How does a small helical protein grip a surface where aromatic rings, charged side chains and exposed loop backbone lie side by side? Each calls for different chemistry, and one compact fold has to supply it. The target here is a cytosolic protein from Staphylococcus, or possibly one domain of it, and the binder is a three-helix miniprotein of 63 residues.

Target sequence: MIIDKIETFILNIDHMTSRFARRKLLKLLHEMNLHATIQMEWLKHQHNYLLKIHLPKQALPYLISFLSFHHYRIYQIVPFQLLDAVKPLQQRPHEEHRFELMIDGLDDLFIKDKVIDILNGFQSERVIYSFAKDILKVTTTAEIMSALISTLATRNIDIYHANTAARSFHKMRIS

Starting binder: QSVEYKIEVLEEIVEELAKHGGKAFERFKDPMRELLRQLEDSGDREIRFRLRKVRQFYRLFER

Folding the sequences together gives this model.
Amino acid sequence: MIIDKIETFILNIDHMTSRFARRKLLKLLHEMNLHATIQMEWLKHQHNYLLKIHLPKQALPYLISFLSFHHYRIYQIVPFQLLDAVKPLQQRPHEEHRFELMIDGLDDLFIKDKVIDILNGFQSERVIYSFAKDILKVTTTAEIMSALISTLATRNIDIYHANTAARSFHKMRIS
Amino acid sequence: QSVEYKIEVLEEIVEELAKHGGKAFERFKDPMRELLRQLEDSGDREIRFRLRKVRQFYRLFER
């Protein structure tokens, strides 16, 4: 059964401080026309607005792809339980973070090779990456991460989670 | 028409649906269903995996 469990996610999307932008996005999302009823609301958090959305987990990659095709920049995709992990990345788009993306099928070499081909398109950027099962770990800026998420999603790579990892003093990046 | 070509057509349709939303589904519904039928029991592991993803996507709109 593909669609039967509704979950709640938080999306950190750029440029949502404008009320007009928030209304425009909600109107667009109502046009996705999925079978399941999607509930959406804005959540003010740390001087930013986050999209709180209720949908089947299996529909989440489609939502991310739809937003990406409509040129929305996504920095984080987390379950609601991790709301406190969401950071105002928009305020420092050039600051480097360690990101973790959960990608369905990443243990399959065909999918992994597609992801590597996409990452090779970012080789002129400061992108350091590694793989662990279904997780792509990336050290880069929020600006580049949003572009990576968009490229993955529009090339039919299923992303279920995108978040920053806690920084430790022993793992600080050295260039 | 080759198996790879048919899968590429399906993947292109999935991209159009992701871009334009569910209103386009009625336009592509019958071609997708027919191509998926033609590819039943087709191909090696890679092709079966790609078809699984196309089928999962199709089911989001079927109802």
């Amino acid at each position: 059964m593909i669609i039967d469990k509704i979950e709640t996610f938080i999306l950190n999307i750029d440029h949502m401080t404008s009320r007009f932008a928030r209304r425009k996005l909600l109107k667009l999302l109502h046009e996705m026309n999925l079978h399941a009823t999607i509930q959406m609301e804005w959540l003010k958090h740390q001087h930013n607005y986050l999209l709180k959305i209720h949908l089947p987990k299996q529909a989440l990659p489609y939502l991310i792809s739809f937003l990406s095709f409509h040129h929305y920049r996504i920095y984080q995709i987390v379950p609601f339980q991790l709301l406190d992990a969401v950071k105002p990345l928009q305020q420092r788009p050039h600051e480097e973070h360690r990101f973790e993306l959960m990608i369905d099928g990443l243990d399959d070499l065909f999918i992994k090779d597609k992801v590597i081909d996409i990452l090779n398109g970012f080789q002129s950027e400061r992108v350091i990456y590694s793989f662990a099962k279904d997780i792509l770990k990336v050290t880069t800026t929020a600006e580049i991460m949003s572009a990576l998420i968009s490229t993955l999603a529009t090339r039919n790579i299923d992303i279920y989670h995108a978040n920053t990892a806690a920084r430790s003093f022993h793992k600080m990046r050295i260039s | 028409q080759s198996v790879e070509y048919k899968i590429e057509v399906l993947e292109e349709i999935v991209e159009e649906l992701a871009k334009h939303g569910g209103k386009a589904f009625e336009r592509f519904k019958d071609p997708m269903r027919e191509l998926l039928r033609q590819l039943e029991d087709s191909g090696d592991r890679e092709i079966r995996f790609r078809l699984r993803k196309v089928r999962q996507f199709y089911r989001l709109f079927e109802r």

Every structure and binding outcome described here is a computational estimate, and none has been measured.

At the start, E15, A18 and K19 on binder helix 1 gather around target F69, while binder G22 shares a backbone hydrogen bond with target M32. On helix 3, binder E46 and F49 meet target F110 and I111, and binder F57, L60 and F61 surround target Y62. This design is the first running best, and each mutant is built on, and compared with, the running best of the moment.

What happens when G21V puts a branched side chain in the loop after binder helix 1? Predicted binding is reduced. The glycine lies just within reach of target E31, M32, Y62 and F66, and with valine the binder cannot be placed reliably. The turn may lack room for a side chain, or may need backbone angles that favor glycine.

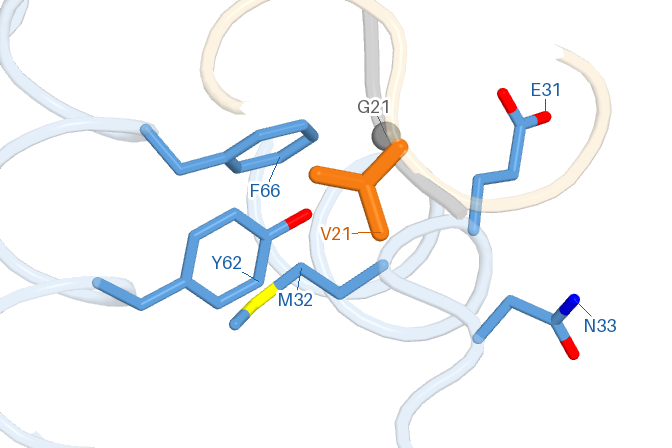
G21V is laid onto the earlier pose near target M32, Y62 and F66, with the old residue gray, the new one orange and target residues blue. Dashes in these pictures mark polar contacts in a single prediction; the text follows the consensus of the predictions, so the two can differ.

How about a charge in that loop and a leucine early in helix 2, G21E+K23L? This mutant ranks lower, again with no dependable binding mode. Binder K23 only grazes target N33, while a glutamate at 21 would approach target E31. Repulsion could contribute, but a need for glycine would explain both mutants at 21, with K23L's share unknown.

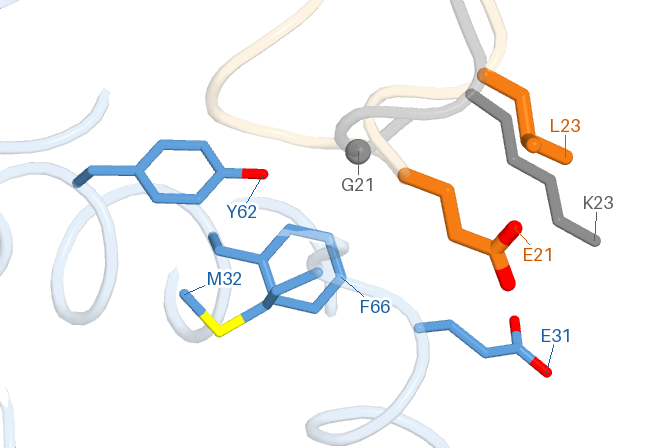
G21E+K23L is overlaid on the earlier pose beside target E31, M32, Y62 and F66.

What does a large aromatic ring on helix 1, K19W, do? It is expected to reduce affinity. Binder K19 rests against target F69 and hydrogen-bonds through its backbone to target H70, whereas the mutant yields no convincing complex. Perhaps a rigid indole cannot fit where the slender lysine chain does.

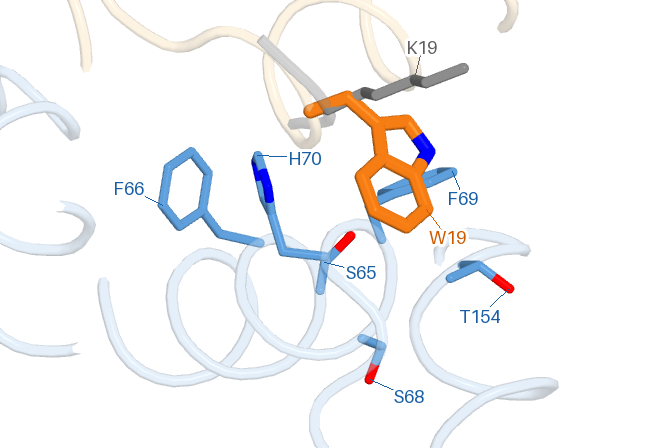
K19W is superimposed on the earlier pose near target F66, F69 and H70.

Does it matter if G22A+F57Y adds a methyl to helix 2 and a hydroxyl to helix 3? Predicted binding is essentially unchanged, and the starting design stays. Binder A22 keeps the backbone bond to target M32 and adds contact with N33, while binder Y57 still lies against target Y62. A salt bridge also appears between binder R52 and target D104, without a net benefit.

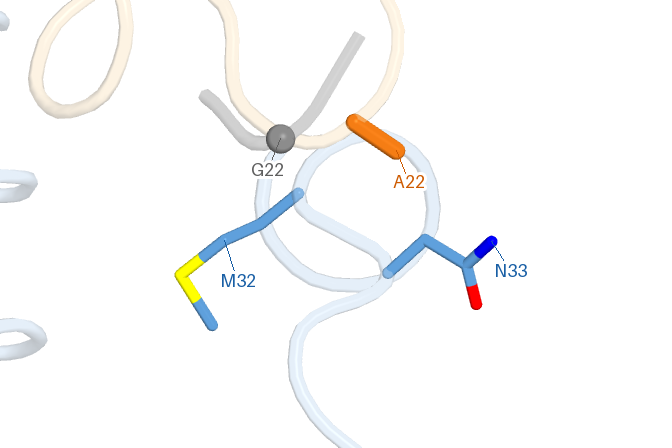
G22A is shown with target M32 and N33.

Suppose K53Q+Q56K moves a lysine one turn along helix 3: what follows? A large predicted gain makes this the running best. Beforehand, binder K53 hydrogen-bonds to the backbone of target N156, and Q56 has no steady partner. Afterward, binder Q53 leans on N156, while K56 lies against target Y62 and forms salt bridges with target D104 and D158.

The binder also shifts, so that its E46 pairs with target K114 and its F49 meets target N156, while its E15 and K19 leave target F69. Lysine plausibly suits position 56 because its carbon chain can cover a ring as its charged tip reaches the acids, although neither mutation is tested alone.

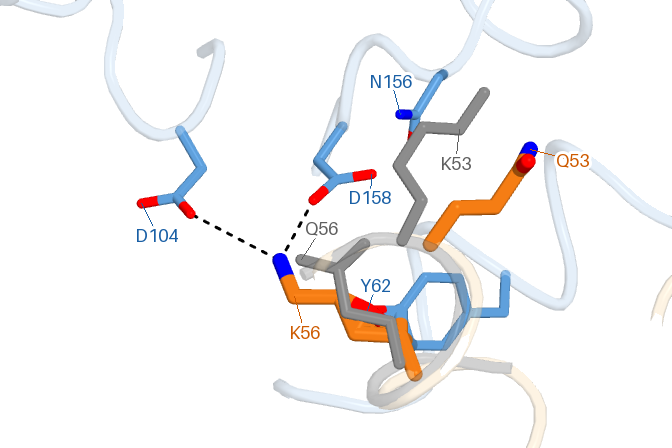
K53Q+Q56K is shown near target Y62, D104, N156 and D158, with the old binder laid onto the new pose.

Where does R45D+K56Y, exchanging two basic residues on helix 3, leave the design? It ranks far lower and has no reliable docked position. In the running best, binder R45 pairs with target D108 and touches F110. Aspartate would set one acid against another there, and tyrosine at 56 cannot form salt bridges with target D104 and D158. Either could account for the loss.

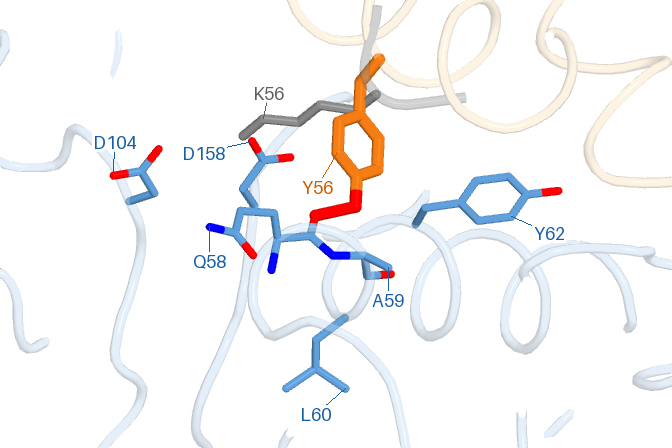
K56Y is drawn among target residues including Y62, D104 and D158.

What of two conservative mutations, D41E+Y58F, in the loop before helix 3 and in the helix itself? The mutant is predicted to bind more weakly. Neither position steadily touches the target, before or after. Binder R63 gains a hydrogen bond to target N33, and binder R52 loses one to the backbone of target N156, but the contacts offer no clear explanation.

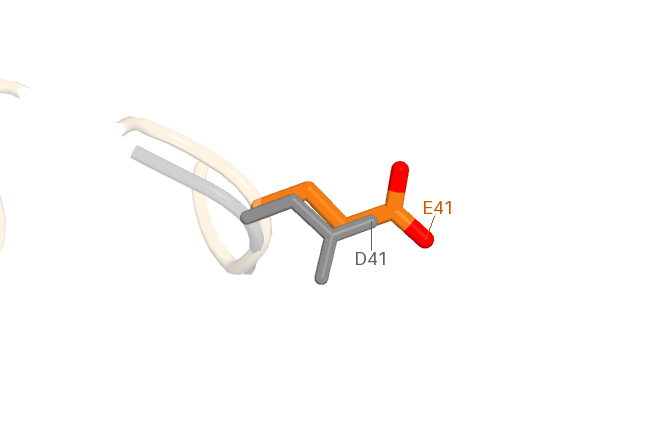
D41E is shown with the old binder laid onto the new pose and no target residue close enough to draw.

How do polar rings on helices 2 and 3 fare in G22H+F49Y? They bring a predicted loss. Binder H22 behaves much as alanine does, keeping the bond to target M32 and touching N33. Binder F49 sits among target F110, I111, K114, N156 and I157, and tyrosine keeps most of these neighbors but loses I157. Binder R52 meanwhile pairs with target D104. The hydroxyl may fit poorly in a largely nonpolar patch, though histidine could share the blame.

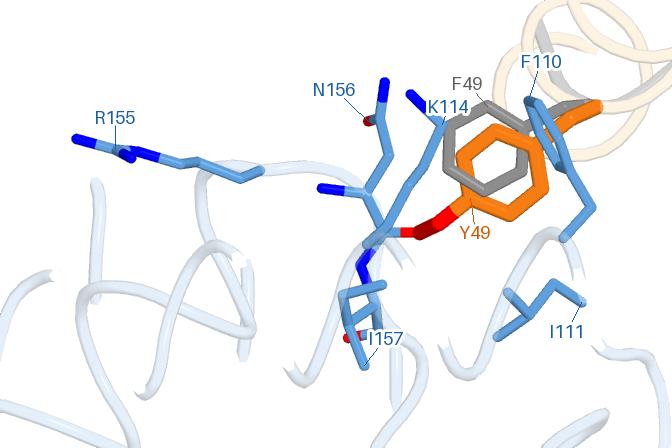
F49Y is shown with target F110, I111, K114, N156 and I157.

Is anything altered by S2T+V9I, at the binder's amino terminus and in helix 1? The mutant ranks about the same and is not kept. Each side chain grows by one carbon, and neither has a lasting target contact in either form.

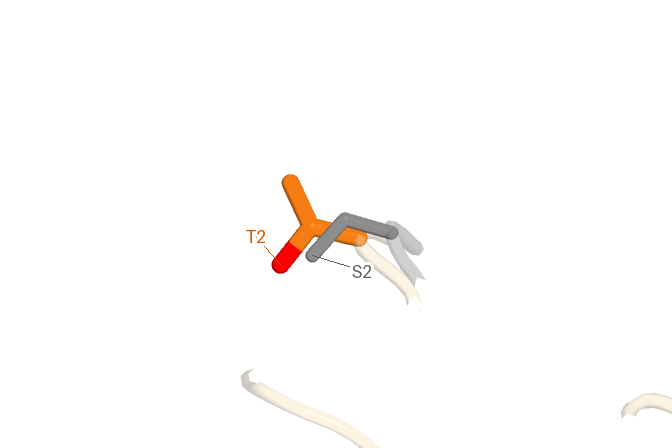
S2T is shown with no target residue near enough to draw.

What comes of a shorter amide and a branched hydrocarbon on helix 3, Q53N+K56I? Predicted binding is sharply reduced, and no trustworthy pose emerges. Asparagine has less reach toward target N156, and isoleucine offers no charge to target D104 and D158. Both mutants that remove binder K56 fare very badly, which suggests that its charge matters, although each carries a second mutation.

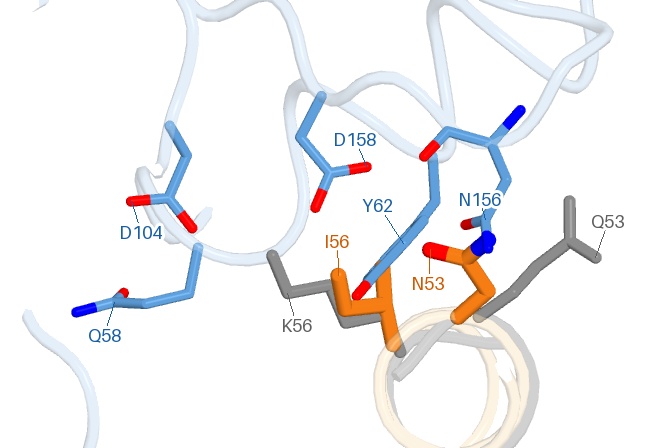
Q53N+K56I is laid onto the earlier pose near target Y62, D104, N156 and D158.

And V14I+G43P, with a larger side chain in helix 1 and a proline in the loop before helix 3? This pair is expected to enhance affinity greatly and becomes the running best. Neither original residue steadily contacts the target. Binder I14 now just brushes target N156, and P43 still has no partner.

Elsewhere, binder E15 and K19 return to target F69, binder F49 and R52 lose hydrogen bonds to target N156, and binder R50 comes near the like-charged target K114. Contacts at the mutated sites hardly explain so large a gain. A stiffer loop or altered helix packing may help present helix 1 to the target.

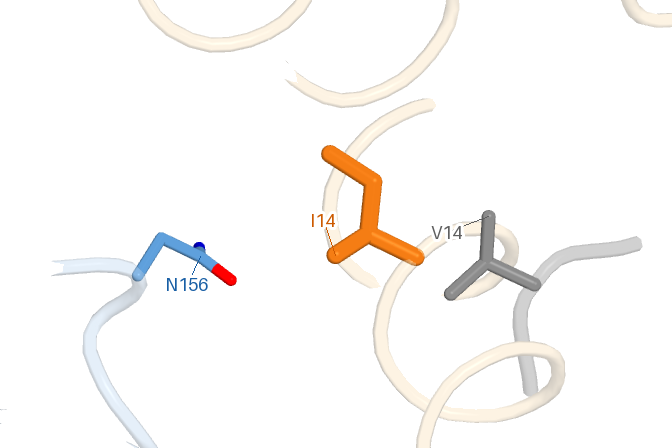
V14I is shown beside target N156.

What if L17K+R52K places lysines on helices 1 and 3? The result is a large predicted loss. Binder position 17 gives up its backbone hydrogen bond to target Y62, and position 52 trades its salt bridge with target D104 for one with D158 and a bond to the N156 backbone. The binder shifts and gains some helix 3 contacts, but its E15 and A18 leave target F69 and its G22 releases target M32. Those losses probably outweigh the additions.

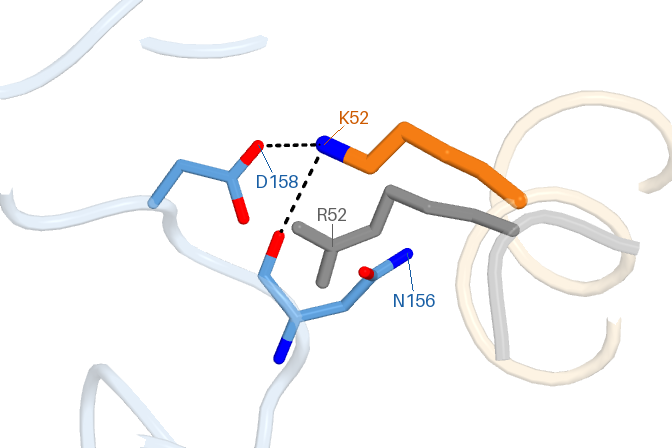
R52K is shown near target N156 and D158, with the old binder laid onto the new pose.

How does the design respond to E15D+R45L, a shorter acid on helix 1 and an uncharged residue on helix 3? Predicted binding holds about level, and the running best stays. Binder D15 only skims target F69 and T154, where glutamate lies against F69. Binder L45 loses the salt bridge to target D108 but still covers F110, so that bridge appears dispensable, at least with leucine present.

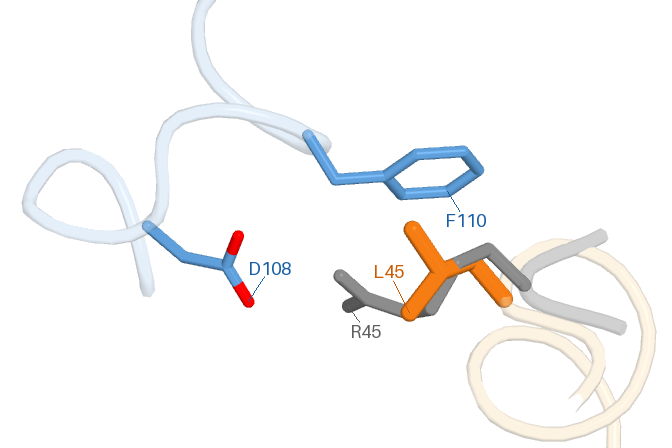
R45L is drawn with target D108 and F110.

What about R45Q+L60M, at opposite ends of helix 3? This mutant ranks lower. Like leucine, binder Q45 keeps target F110 and loses D108. Binder M60 retains the backbone bond to target H35 and the contacts with A59 and Y62, and adds L34. The contacts do not settle the cause: glutamine may cover a ring less well than leucine, or flexible methionine may cost more to hold still.

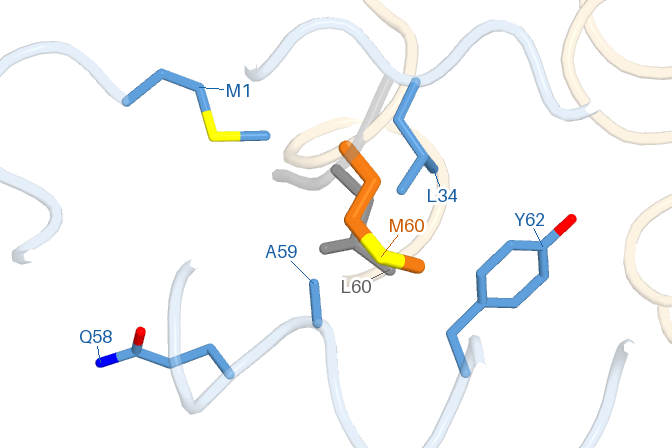
L60M is shown near target L34, A59 and Y62.

What does an aromatic ring do on helix 1 in the single mutant E15Y? It is predicted to bind much more weakly. Glutamate rests on target F69, but tyrosine finds no steady partner. Binder K19 also loses F69, and binder L60 loses its backbone bond to target H35, despite new contacts with target N156 and L34. Since aspartate seems tolerated at 15, bulk or the missing charge may be what unsettles the fit.

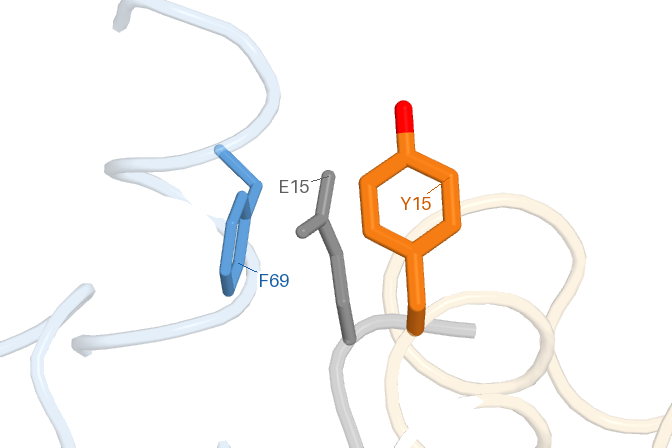
E15Y is shown with target F69.

How does the binder's carboxyl end take F61L+R63M? Predicted binding drops steeply. Binder F61 spans target N33, L34 and Y62, whereas leucine touches M32 instead. Binder R63 lies along target H35, and methionine does not hold that contact. Although some contacts form elsewhere, binder L17 loses its bond to target Y62 and binder L60 leaves target A59. The broad, flat groups of phenylalanine and arginine may be what seats this end.

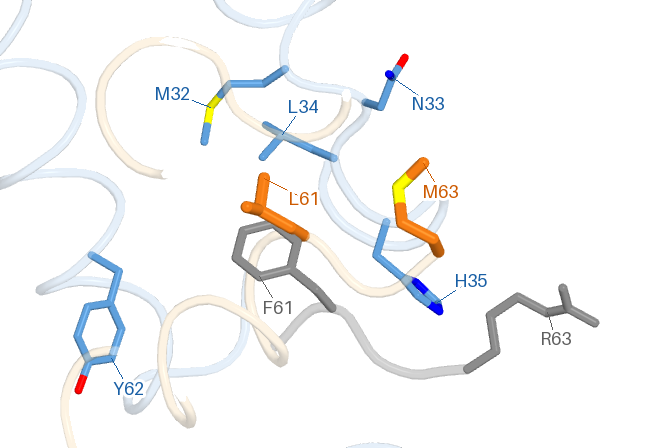
F61L+R63M is shown with target M32, N33, L34, H35 and Y62.

What is the effect of trimming one carbon from helix 1 with L17V? The mutant is predicted to bind more tightly and becomes the running best. Both residues hydrogen-bond through the backbone to target Y62, so the contacts do not explain the gain. A compact nonpolar side chain may let the helices settle better, which would also fit the poor showing of the mutant with lysine here.

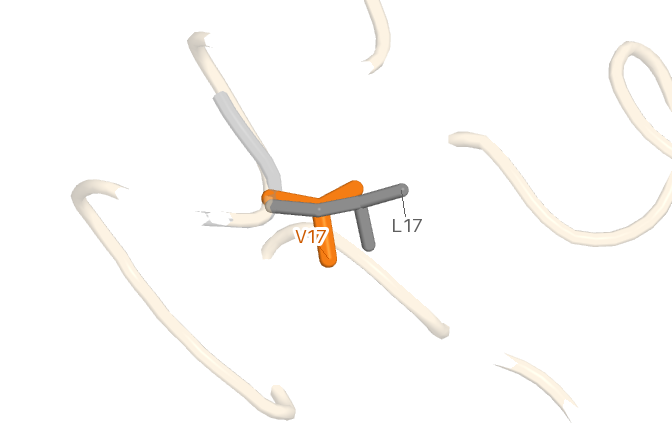
L17V is shown with no target residue close enough to draw.

Where does L51A+Q53R land, shrinking one helix 3 side chain and lengthening another? It ranks far lower. Binder position 51 stays off the interface. Binder Q53 only grazes target N156 and D158, while arginine presses on target F69 and N156. Other contacts appear too, but binder E15 loses F69, and binder V17 and A18 lose backbone bonds to target Y62. Arginine may crowd helix 1, or alanine may weaken the binder's own packing.

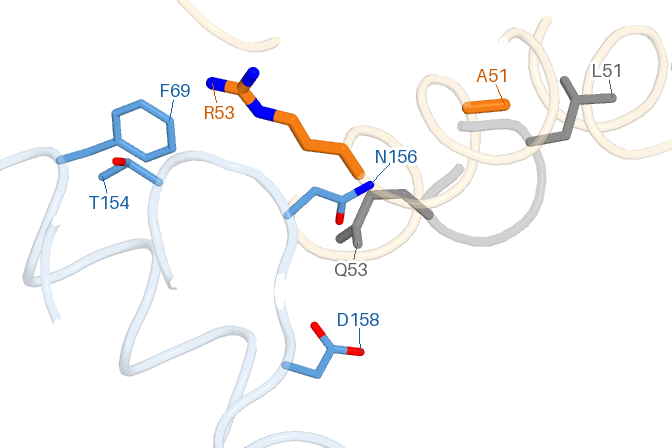
L51A+Q53R is drawn with target F69, T154, N156 and D158.

And if two helix 3 side chains both shrink, as in F49L+Q53T? This is expected to reduce affinity greatly, with no credible complex modelled. Leucine probably cannot match the phenylalanine ring's spread across target F110, I111, K114 and N156. Threonine, shorter than glutamine and less suited to a helix, may add to the cost.

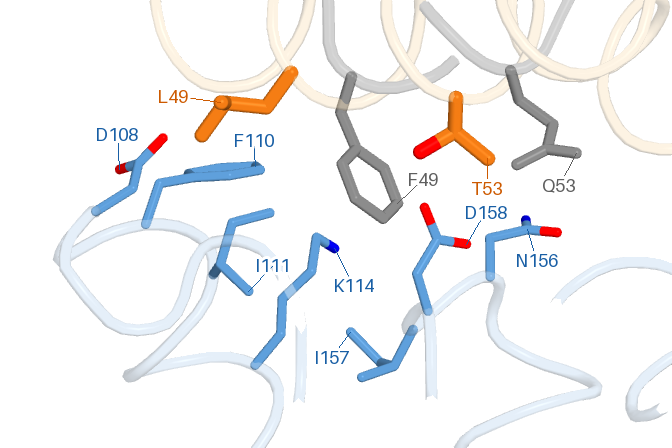
F49L+Q53T is laid onto the earlier pose near target F110, I111, K114, N156 and D158.

The best design overall carries V14I+L17V+G43P+K53Q+Q56K. It ranks far higher than the start, and its interface is predicted with confidence.

Final binder: QSVEYKIEVLEEIIEEVAKHGGKAFERFKDPMRELLRQLEDSPDREIRFRLRQVRKFYRLFER

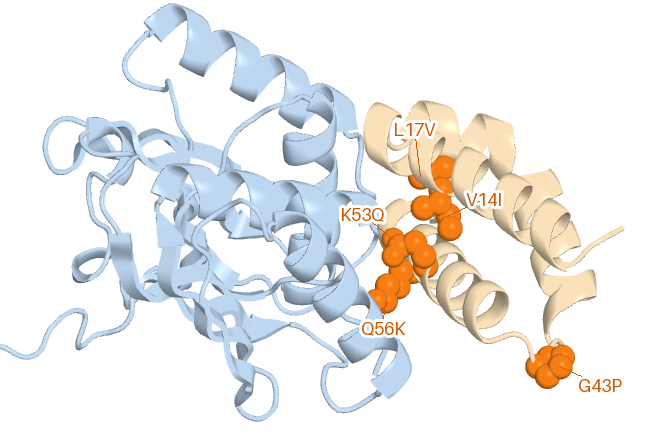
The whole final complex is shown with the target pale blue, the binder pale orange and the side chains that differ from the start as orange spheres.

What, then, does this target want from a binder? The predictions favor nonpolar cover for its aromatic patches: binder F49 against target F110 and I111, and binder F57, L60 and F61 around target Y62, with binder R63 beside target H35. Between these patches they favor positive charge, with binder R52 and K56 facing target D104 and D158, alongside a neutral glutamine at 53. Binder E46 pairs with target K114, while the charge at binder position 45 appears negotiable.

On helix 1, the predictions favor E15, A18 and K19 around target F69, followed by glycine at 21 and a small residue at 22 whose backbone meets target M32. They also favor valine at binder position 17 and the pair I14 and P43, although these side chains make little or no target contact. They argue against bulky rings at binder positions 15 and 19, against valine or glutamate at 21 and, on the evidence of double mutants only, against replacing binder F49, R52, K56 or F61.